Scientist: What is the target, and where on it does the binder sit?

Colleague: It is a histidine triad (HIT) protein from Eubacteriales, possibly one domain of a longer protein. HIT proteins are known for a histidine-rich motif that acts on nucleotides. The site combines the N-terminal stretch (M1 to I7), the loop from K10 to T15, the loop from D28 to F30, and a patch with L38, E92, V93, H97 and H99. It is largely nonpolar, with charges at K6, K10, E11, D28 and E92.

Scientist: Here are the two starting sequences.
Target: MCIFCKILNKEIPSTQVYEDDLFVVIMDIFPISRGHMLIVPKEHCENIFDLPEHIAKNIYPLAKKLSICVSKALGTDGINILQNNGEIAGQEVFHFHLHIIPRYKDEDIQISKPTRLKLEASEIEEIAQKIKNVI
Starting binder, 65 residues: GKNKLSDEEYQKIVDEMIKEMKDKSPSSKYEMFMYLVEEFAKQGMSDEKLKEYMNLIMKEAGLFF

Predicted starting complex, target first:
């Protein structure tokens, strides 16, 4: 049973800010920024590849609402929304959850600046066609 | 007292766990973190104190949930 399931079961403490039939929203215990929150589905699924459609449909409306709320409450200058899928992409807890990370001009928080890949235009077009073929 | 260990004894356990985590994979660090948090909760540690240790372990171990 993962940490988020244990939090949902009240076996591990959390600071909860919202709850509905589908989600619990908690404060991150080791936050990137003031107001860093996690949207946690009550239904356990690991990541985007097994995310139920009803969770997928409802999570972003909630993320929008919470982003507006935290911006009003704390006076944010920006918001990152982050969700990791798979170990290579930085996923450490295999219970789908979505981060809302407030940003402030006077608190320059370093989020990774990835090395950029250079591809020829023809390579980009070929990749795009491969993706289109499986939509 | 009622608690199994003193605050100082708990801190020593946390410090040793963090030391052992340094060379571990992220998944191993997560499992070690879960083991310790669950044991402290079973021993009746207060919610406030448990949150403090969770924060400390995540910070020192470089965990990102």

Colleague: The binder uses helix 2, helix 3 and its C-terminal tail. On helix 2, Y30, F33 and M34 meet target I3, V37 meets I12, and E38 pairs with K6. On helix 3, D47, L50 and K51 lie against P13, while M54, N55, M58 and K59 run from I12 to F30. F64 and F65 form the tail. Every structure and every binding effect discussed here is computed; none has been measured in a laboratory.

Scientist: The first step makes Y30F/M58W/F65S. How does it fare?

Colleague: It is predicted to destabilize the complex severely, so the starting design stays the parent. Binder Y30 bonds to the backbone of target I3, M58 touches I29 and F30, and F65 covers I3 and V93. With all three changed, the model no longer places the binder with confidence. One likely factor is that serine is far smaller than phenylalanine and has no ring to cover that nonpolar patch.

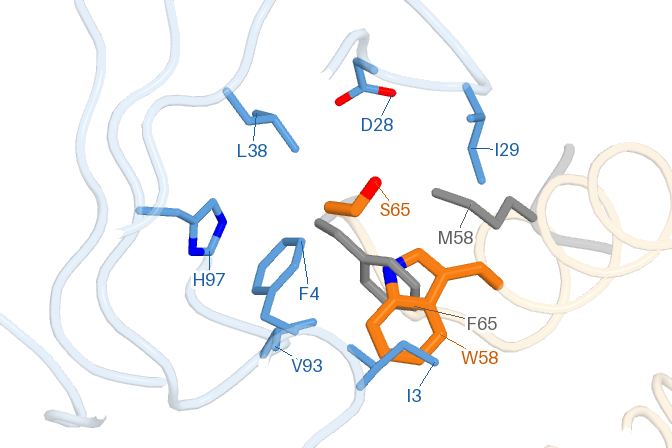
Mutations F65S and M58W near target residues I3, F4, D28, I29, L38, V93 and H97, with the old side chains gray, the new ones orange and the target blue. The close-ups each come from a single predicted structure, whose polar contacts are dashed; a bond that most other predictions lack is treated as absent in the text.

Scientist: What about Y30E/M34R/D47L on the same parent?

Colleague: It comes out far behind in the prediction, and the parent is unchanged. Binder M34 sits in helix 2 against target I3 and K6, and D47 opens helix 3 beside P13. No reliable placement survives. M34R probably hurts by setting a positive charge near K6, which is also positive, though the other two mutations may share the blame.

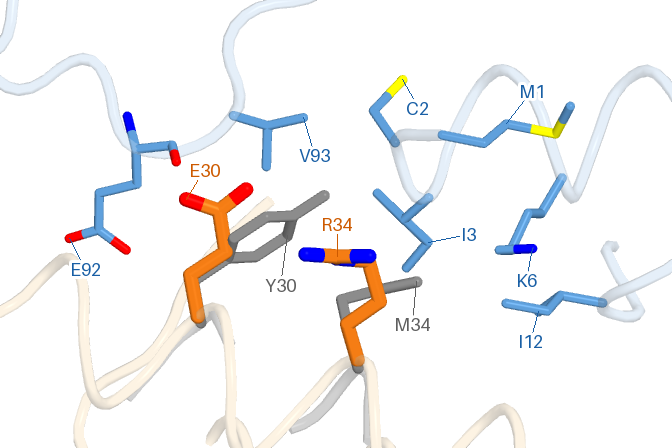
Mutations Y30E and M34R, laid onto the earlier design's pose, near target residues M1, C2, I3, K6, I12, E92 and V93.

Scientist: The next step is E38D/N55Q/F65R. Does it help?

Colleague: No, it is inferior by the score, by a plain margin, and the parent remains. Here the pose holds. Binder D38 keeps the salt bridge to target K6, and Q55 keeps the bond to the backbone of I29. The tail changes most: R65 loses I3, V93 and the bonds its backbone made to H97 and H99, touching only F30 instead. A charged arginine is probably a poor stand-in for an aromatic ring on a nonpolar patch.

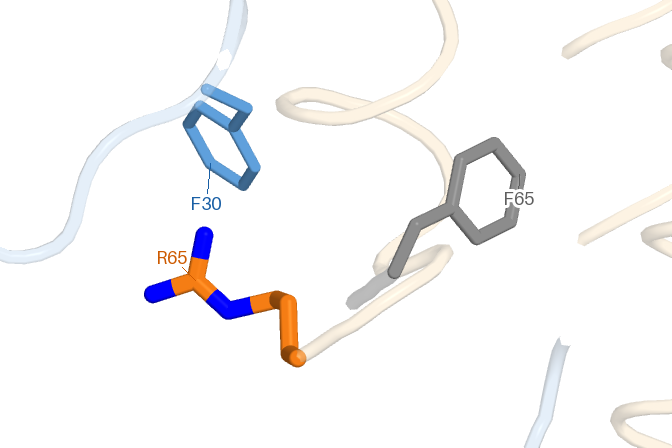
Mutation F65R near target residue F30, with the old binder laid onto the new pose.

Scientist: Then F33S/D47F/M58F?

Colleague: This one is expected to reduce affinity greatly, and the parent stays. Binder F33 faces target I3 from helix 2, while M58 covers I29 and F30 from helix 3. The predicted placement becomes unreliable. F33S likely contributes, since a small polar side chain gives I3 little nonpolar cover, but the step can't separate the three.

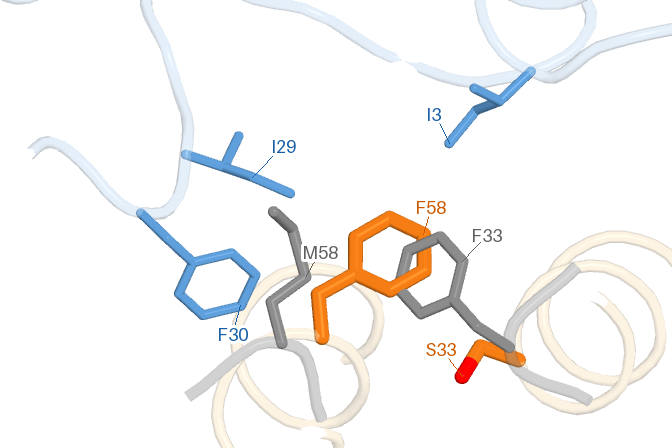
Mutations M58F and F33S near target residues I3, I29 and F30.

Scientist: How about Y30M/N55V/F65H?

Colleague: It is predicted to destabilize the complex by a wide margin, so the parent is kept. Binder N55, on helix 3, holds the backbone of target I29 through its side chain. Valine has no polar group to make that bond, a plausible part of the loss. The model gives no dependable pose, so the shares of Y30M and F65H stay unknown.

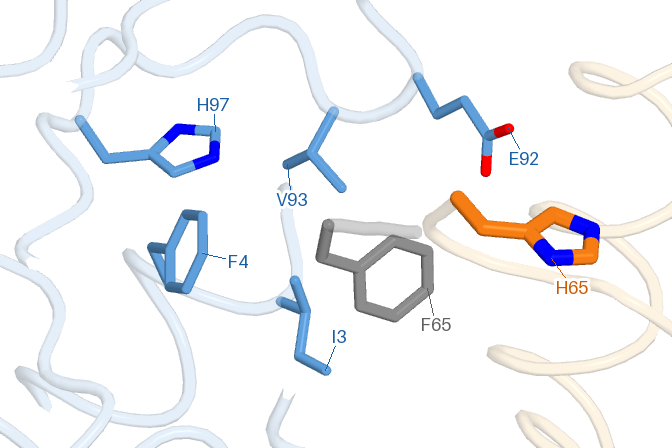
Mutation F65H, laid onto the earlier design's pose, near target residues I3, F4, E92, V93 and H97.

Scientist: And D47F/G62R/F65L?

Colleague: Far inferior by the score; the parent stands. Binder G62 lies in the tail and has only slight contact with target E92, so little was at stake there. F65L keeps a nonpolar side chain but gives up the aromatic ring, which may matter against I3 and V93. With the placement lost, the contacts can't say which mutation did the damage.

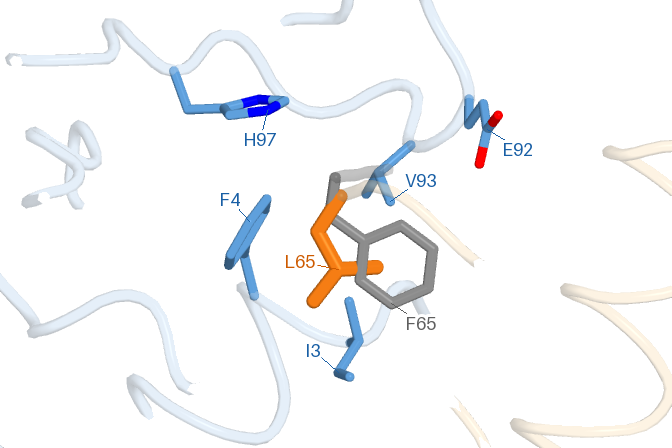
Mutation F65L near target residues I3, F4, E92, V93 and H97.

Scientist: What does A41Y/K51Y/F65M do?

Colleague: It falls far behind in the prediction, and the parent is unchanged. Binder A41, late in helix 2, only grazes target E11. K51, in helix 3, lies against P13, S14 and I29 and bonds to T15. The confident pose disappears. Methionine at 65 is again nonpolar without a ring, a possible factor, but the two added tyrosines could be as much to blame.

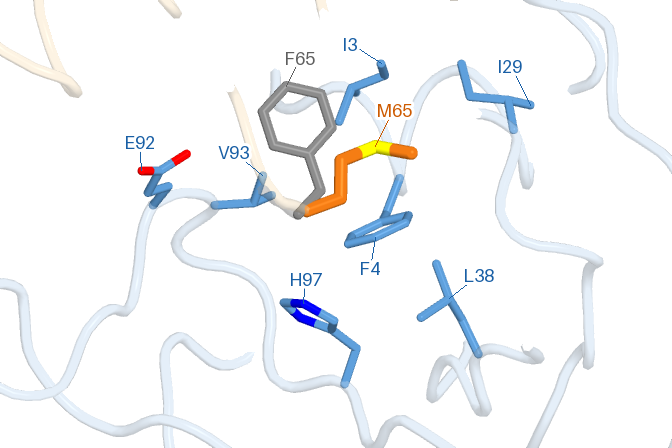
Mutation F65M near target residues I3, F4, I29, L38, E92, V93 and H97.

Scientist: Now P26K/A41R/K51M, with two of those positions changed differently.

Colleague: It is predicted to stabilize the complex, so all three mutations are carried forward into a new parent. Binder K26, at the start of helix 2, keeps its contact with target E92 and adds a salt bridge, as opposite charges should allow. R41 bonds to the backbone of K10 and E11. M51 still covers P13 and S14 but gives up I29 and the bond to T15, so that bond is dispensable in this combination. Y30 also shifts its hydrogen bond from I3 to E92. The gain belongs to the trio; nothing isolates one member.

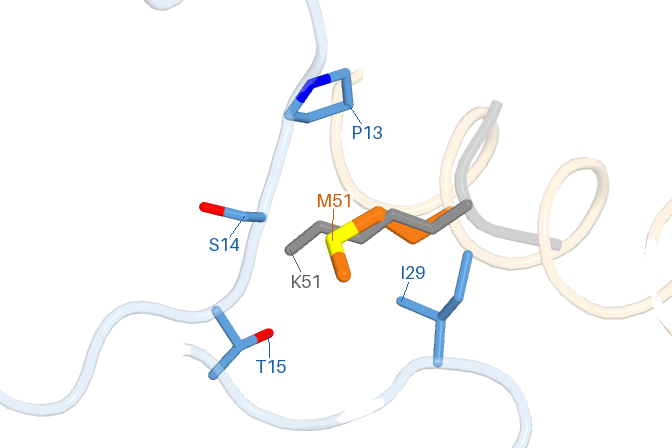
Mutation K51M near target residues P13, S14, T15 and I29.

Scientist: From this new parent, what does R41E/L50S/K59L give?

Colleague: It is expected to reduce affinity greatly, and the new parent stays. Binder R41 bonds to the backbone of target K10 and E11; glutamate would bring a negative charge close to E11, likely unfavorable. L50 also loses its nonpolar side chain beside P13, and K59 is replaced beside F30. The model finds no trustworthy pose, so the blame is shared.

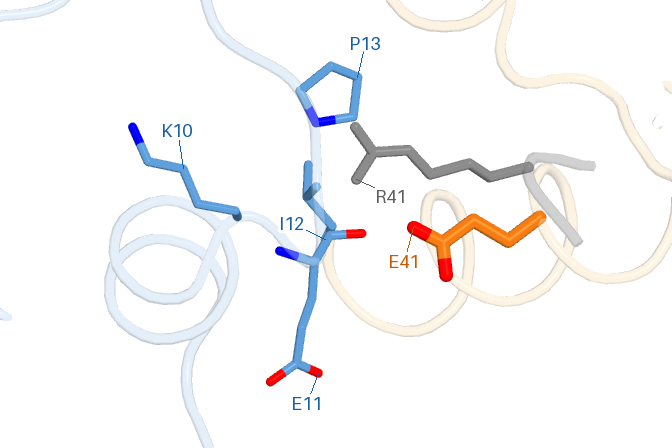
Mutation R41E, laid onto the earlier design's pose, near target residues K10, E11, I12 and P13.

Scientist: And R41K/D47F/F65K?

Colleague: Much inferior by the score, with the parent kept. In this parent, binder F65 nestles among target I3, F4, I29, L38 and V93. Lysine would put a charge among those nonpolar side chains, a probable cost. The pose is lost, so R41K can't be judged separately, even though it preserves the positive charge.

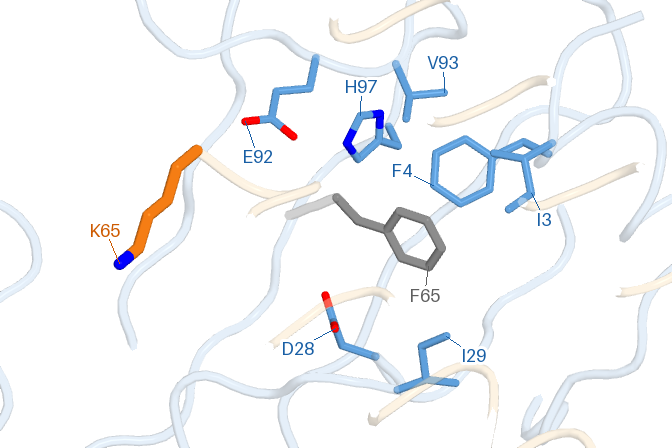
Mutation F65K, laid onto the earlier design's pose, near target residues I3, F4, D28, I29, E92, V93 and H97.

Scientist: Does D47M/L50N/F64V do anything different?

Colleague: It too is predicted to destabilize the complex severely, and the parent remains, but this time the binder stays in place. M47 and N50 still touch target P13, and V64 still meets F30 while its backbone bonds to E92. The visible losses are elsewhere: R41 to E11, M58 to F30, and F65 to V93. Polar asparagine may suit P13 less well than leucine, but the contacts don't fully explain so large a drop.

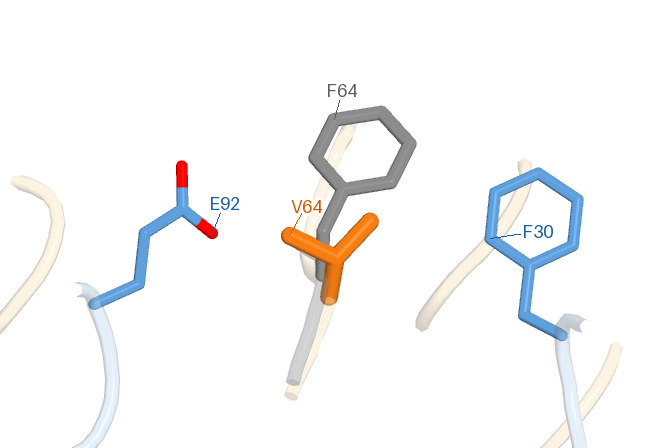
Mutation F64V near target residues F30 and E92.

Scientist: What about Y30F/N55Q/K59E?

Colleague: It lands about level with the parent, which is retained. The phenylalanine now at binder position 30 still covers target I3, E92 and V93, though its hydrogen bond to E92 is gone. Q55 keeps the bond to the backbone of I29, and E59 keeps touching target F30. Keeping the ring at 30 probably preserves most of what that position offers.

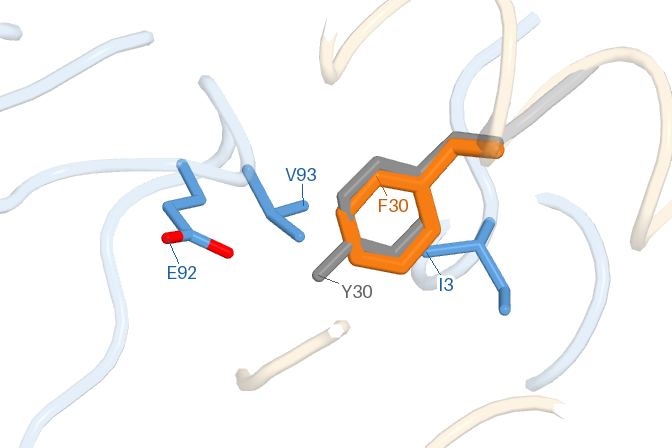
Mutation Y30F near target residues I3, E92 and V93.

Scientist: Then K26N/D47I/M58Y?

Colleague: It trails far behind in the prediction; the parent is unchanged. Binder K26 holds target E92 with a salt bridge, and neutral asparagine can't replace that charge pairing, which may be part of the cost. D47I and M58Y alter the contacts at P13 and at I29 and F30, and the placement is no longer credible. The step doesn't apportion the loss.

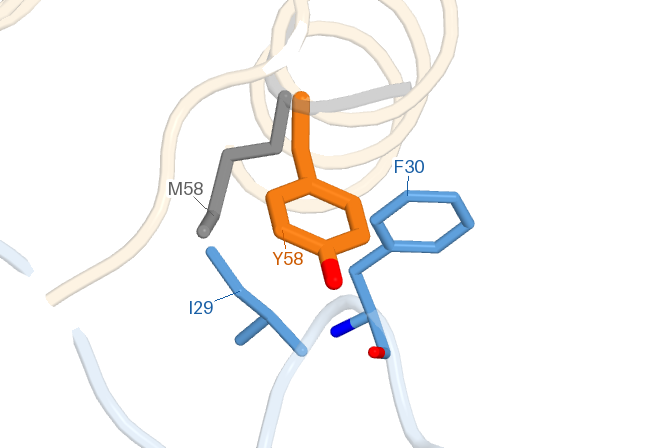
Mutation M58Y, laid onto the earlier design's pose, near target residues I29 and F30.

Scientist: How does R41N/D47A/L50K come out?

Colleague: It is expected to reduce affinity by a large margin, so the parent holds. The pose survives, but thinner. N41 bonds only to the backbone of target E11, not K10; A47 has little contact left with P13, probably because alanine is so small; K50 still reaches P13. M34 also loses I12, and E38 loses some of its contact with K6.

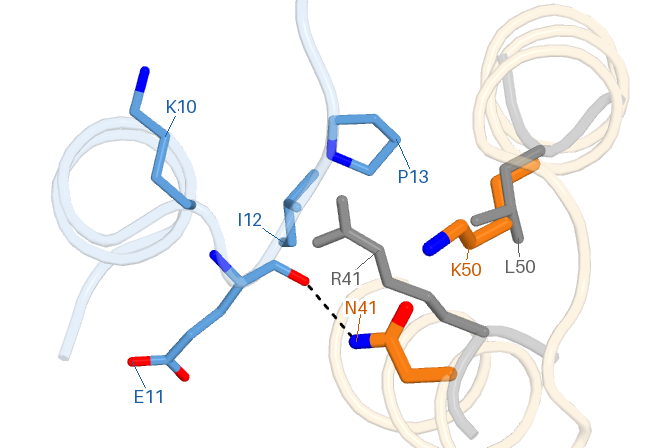
Mutations R41N and L50K near target residues K10, E11, I12 and P13.

Scientist: Next, Y30F/K59D/F65Y?

Colleague: No real change is predicted, and the parent stays. Position 30 again keeps its nonpolar contacts without the bond to target E92, and D59 still touches target F30. Y65 stays among I3, F4, I29 and L38, trading V93 for D28. Tyrosine retains the aromatic ring, which likely explains why the tail holds its place.

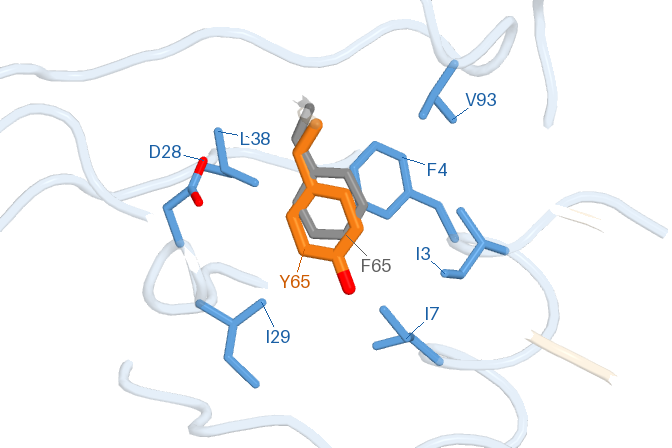
Mutation F65Y near target residues I3, F4, I7, D28, I29, L38 and V93.

Scientist: And V37K/M54L/F65S?

Colleague: It is far inferior by the score, and the parent is kept. Binder V37, in helix 2, and M54, in helix 3, both meet target I12. V37K would set a charge against that nonpolar side chain, a likely penalty, while F65S again strips the ring from the tail. The pose is lost, so M54L, the mildest swap, can't be assessed.

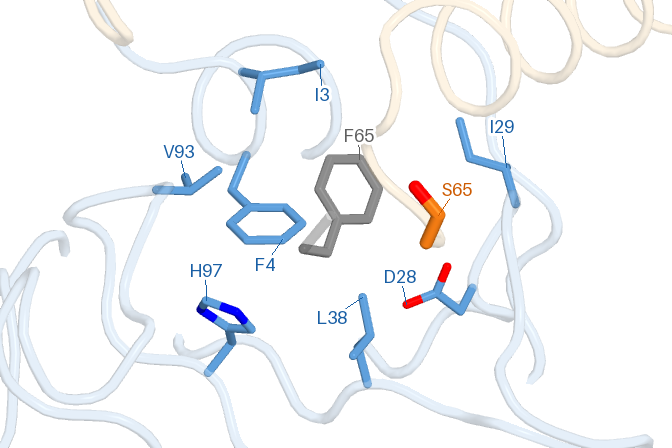
Mutation F65S, laid onto the earlier design's pose, near target residues I3, F4, D28, I29, L38, V93 and H97.

Scientist: What happens with E38Q/R41T/G62Y?

Colleague: The complex is predicted to be strongly destabilized, and the parent remains. The binder stays in place, so the changes can be read. Q38 still touches target K6 and bonds to E11, but without a charge it can't form the salt bridge to K6. T41 loses both backbone bonds and only brushes E11. Y62 adds almost nothing at E92. The mutations at 38 and 41 both remove contacts, and their shares are unresolved.

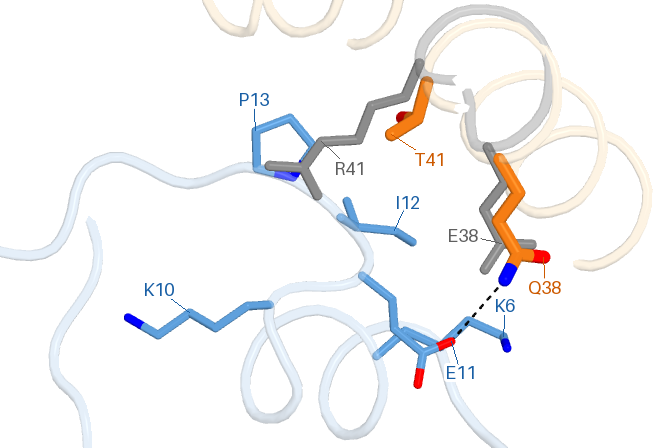
Mutations E38Q and R41T near target residues K6, K10, E11, I12 and P13.

Scientist: Now Y35K/F64H/F65Y?

Colleague: It is superior by the score, by a plain margin, and all three mutations are carried forward. K35, on helix 2, has no steady contact with the target, just like Y35. H64 keeps the touch on target F30 and the backbone bond to E92. Y65 keeps I3, F4, I29 and L38, trades V93 for D28, and its backbone bonds to H97. That extra bond may help. Since F65Y was level in other company, though, the gain can't be pinned on it, and the contacts say nothing about Y35K.

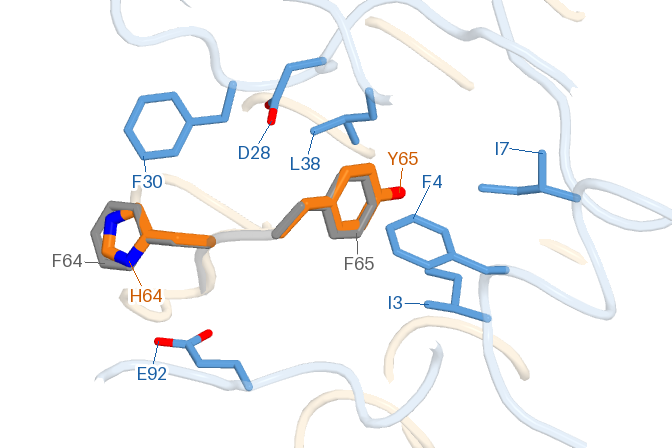
Mutations F65Y and F64H near target residues I3, F4, I7, D28, F30, L38 and E92.

Scientist: So which design ends up best?

Colleague: This one, with P26K, Y35K, A41R, K51M, F64H and F65Y together. It is predicted to bind far better than the start.
Final binder: GKNKLSDEEYQKIVDEMIKEMKDKSKSSKYEMFMKLVEEFRKQGMSDEKLMEYMNLIMKEAGLHY

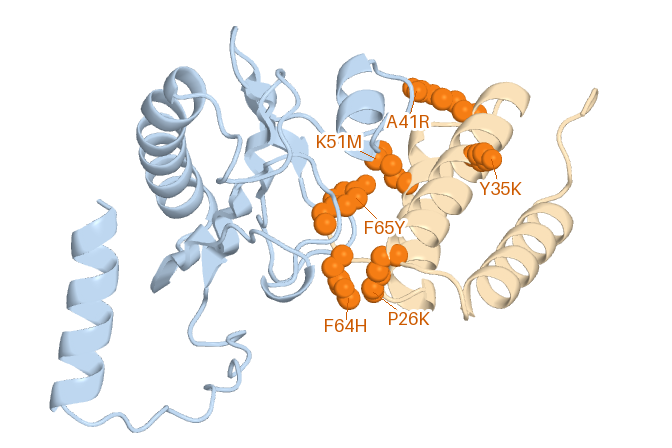
The whole final complex, with the target pale blue, the binder pale orange, and the side chains that differ from the start as orange spheres.

Scientist: What does this target want from a binder?

Colleague: The predictions favor an aromatic tail residue at 65, tyrosine or phenylalanine, set among target I3, F4, I29 and L38. Serine, arginine, lysine, histidine, leucine and methionine there all sat in losing combinations. Position 30 also favors a ring: tyrosine and phenylalanine came out level twice in the improved parent, though Y30F was also part of an early failure.

Along the helices, keep nonpolar side chains at 33, 34, 37, 50, 54 and 58, facing I3, I12, P13, I29 and F30. At 58, tryptophan, phenylalanine and tyrosine all appeared in failed steps, so methionine is the safer choice. Methionine at 51 belongs to a winning set.

Charges do best where they have partners: lysine at 26 for E92, glutamate at 38 for K6, and arginine at 41 for the backbone of K10 and E11. At 55, asparagine or glutamine can hold the backbone of I29. Position 59 tolerates an acid.

Avoid placing charges against the nonpolar patches, and be wary of changing D47: every step that did so fell far behind, though never with D47 changed alone. Most of these lessons come from mutations made three at a time, so they are leanings, and single changes would be the way to test them.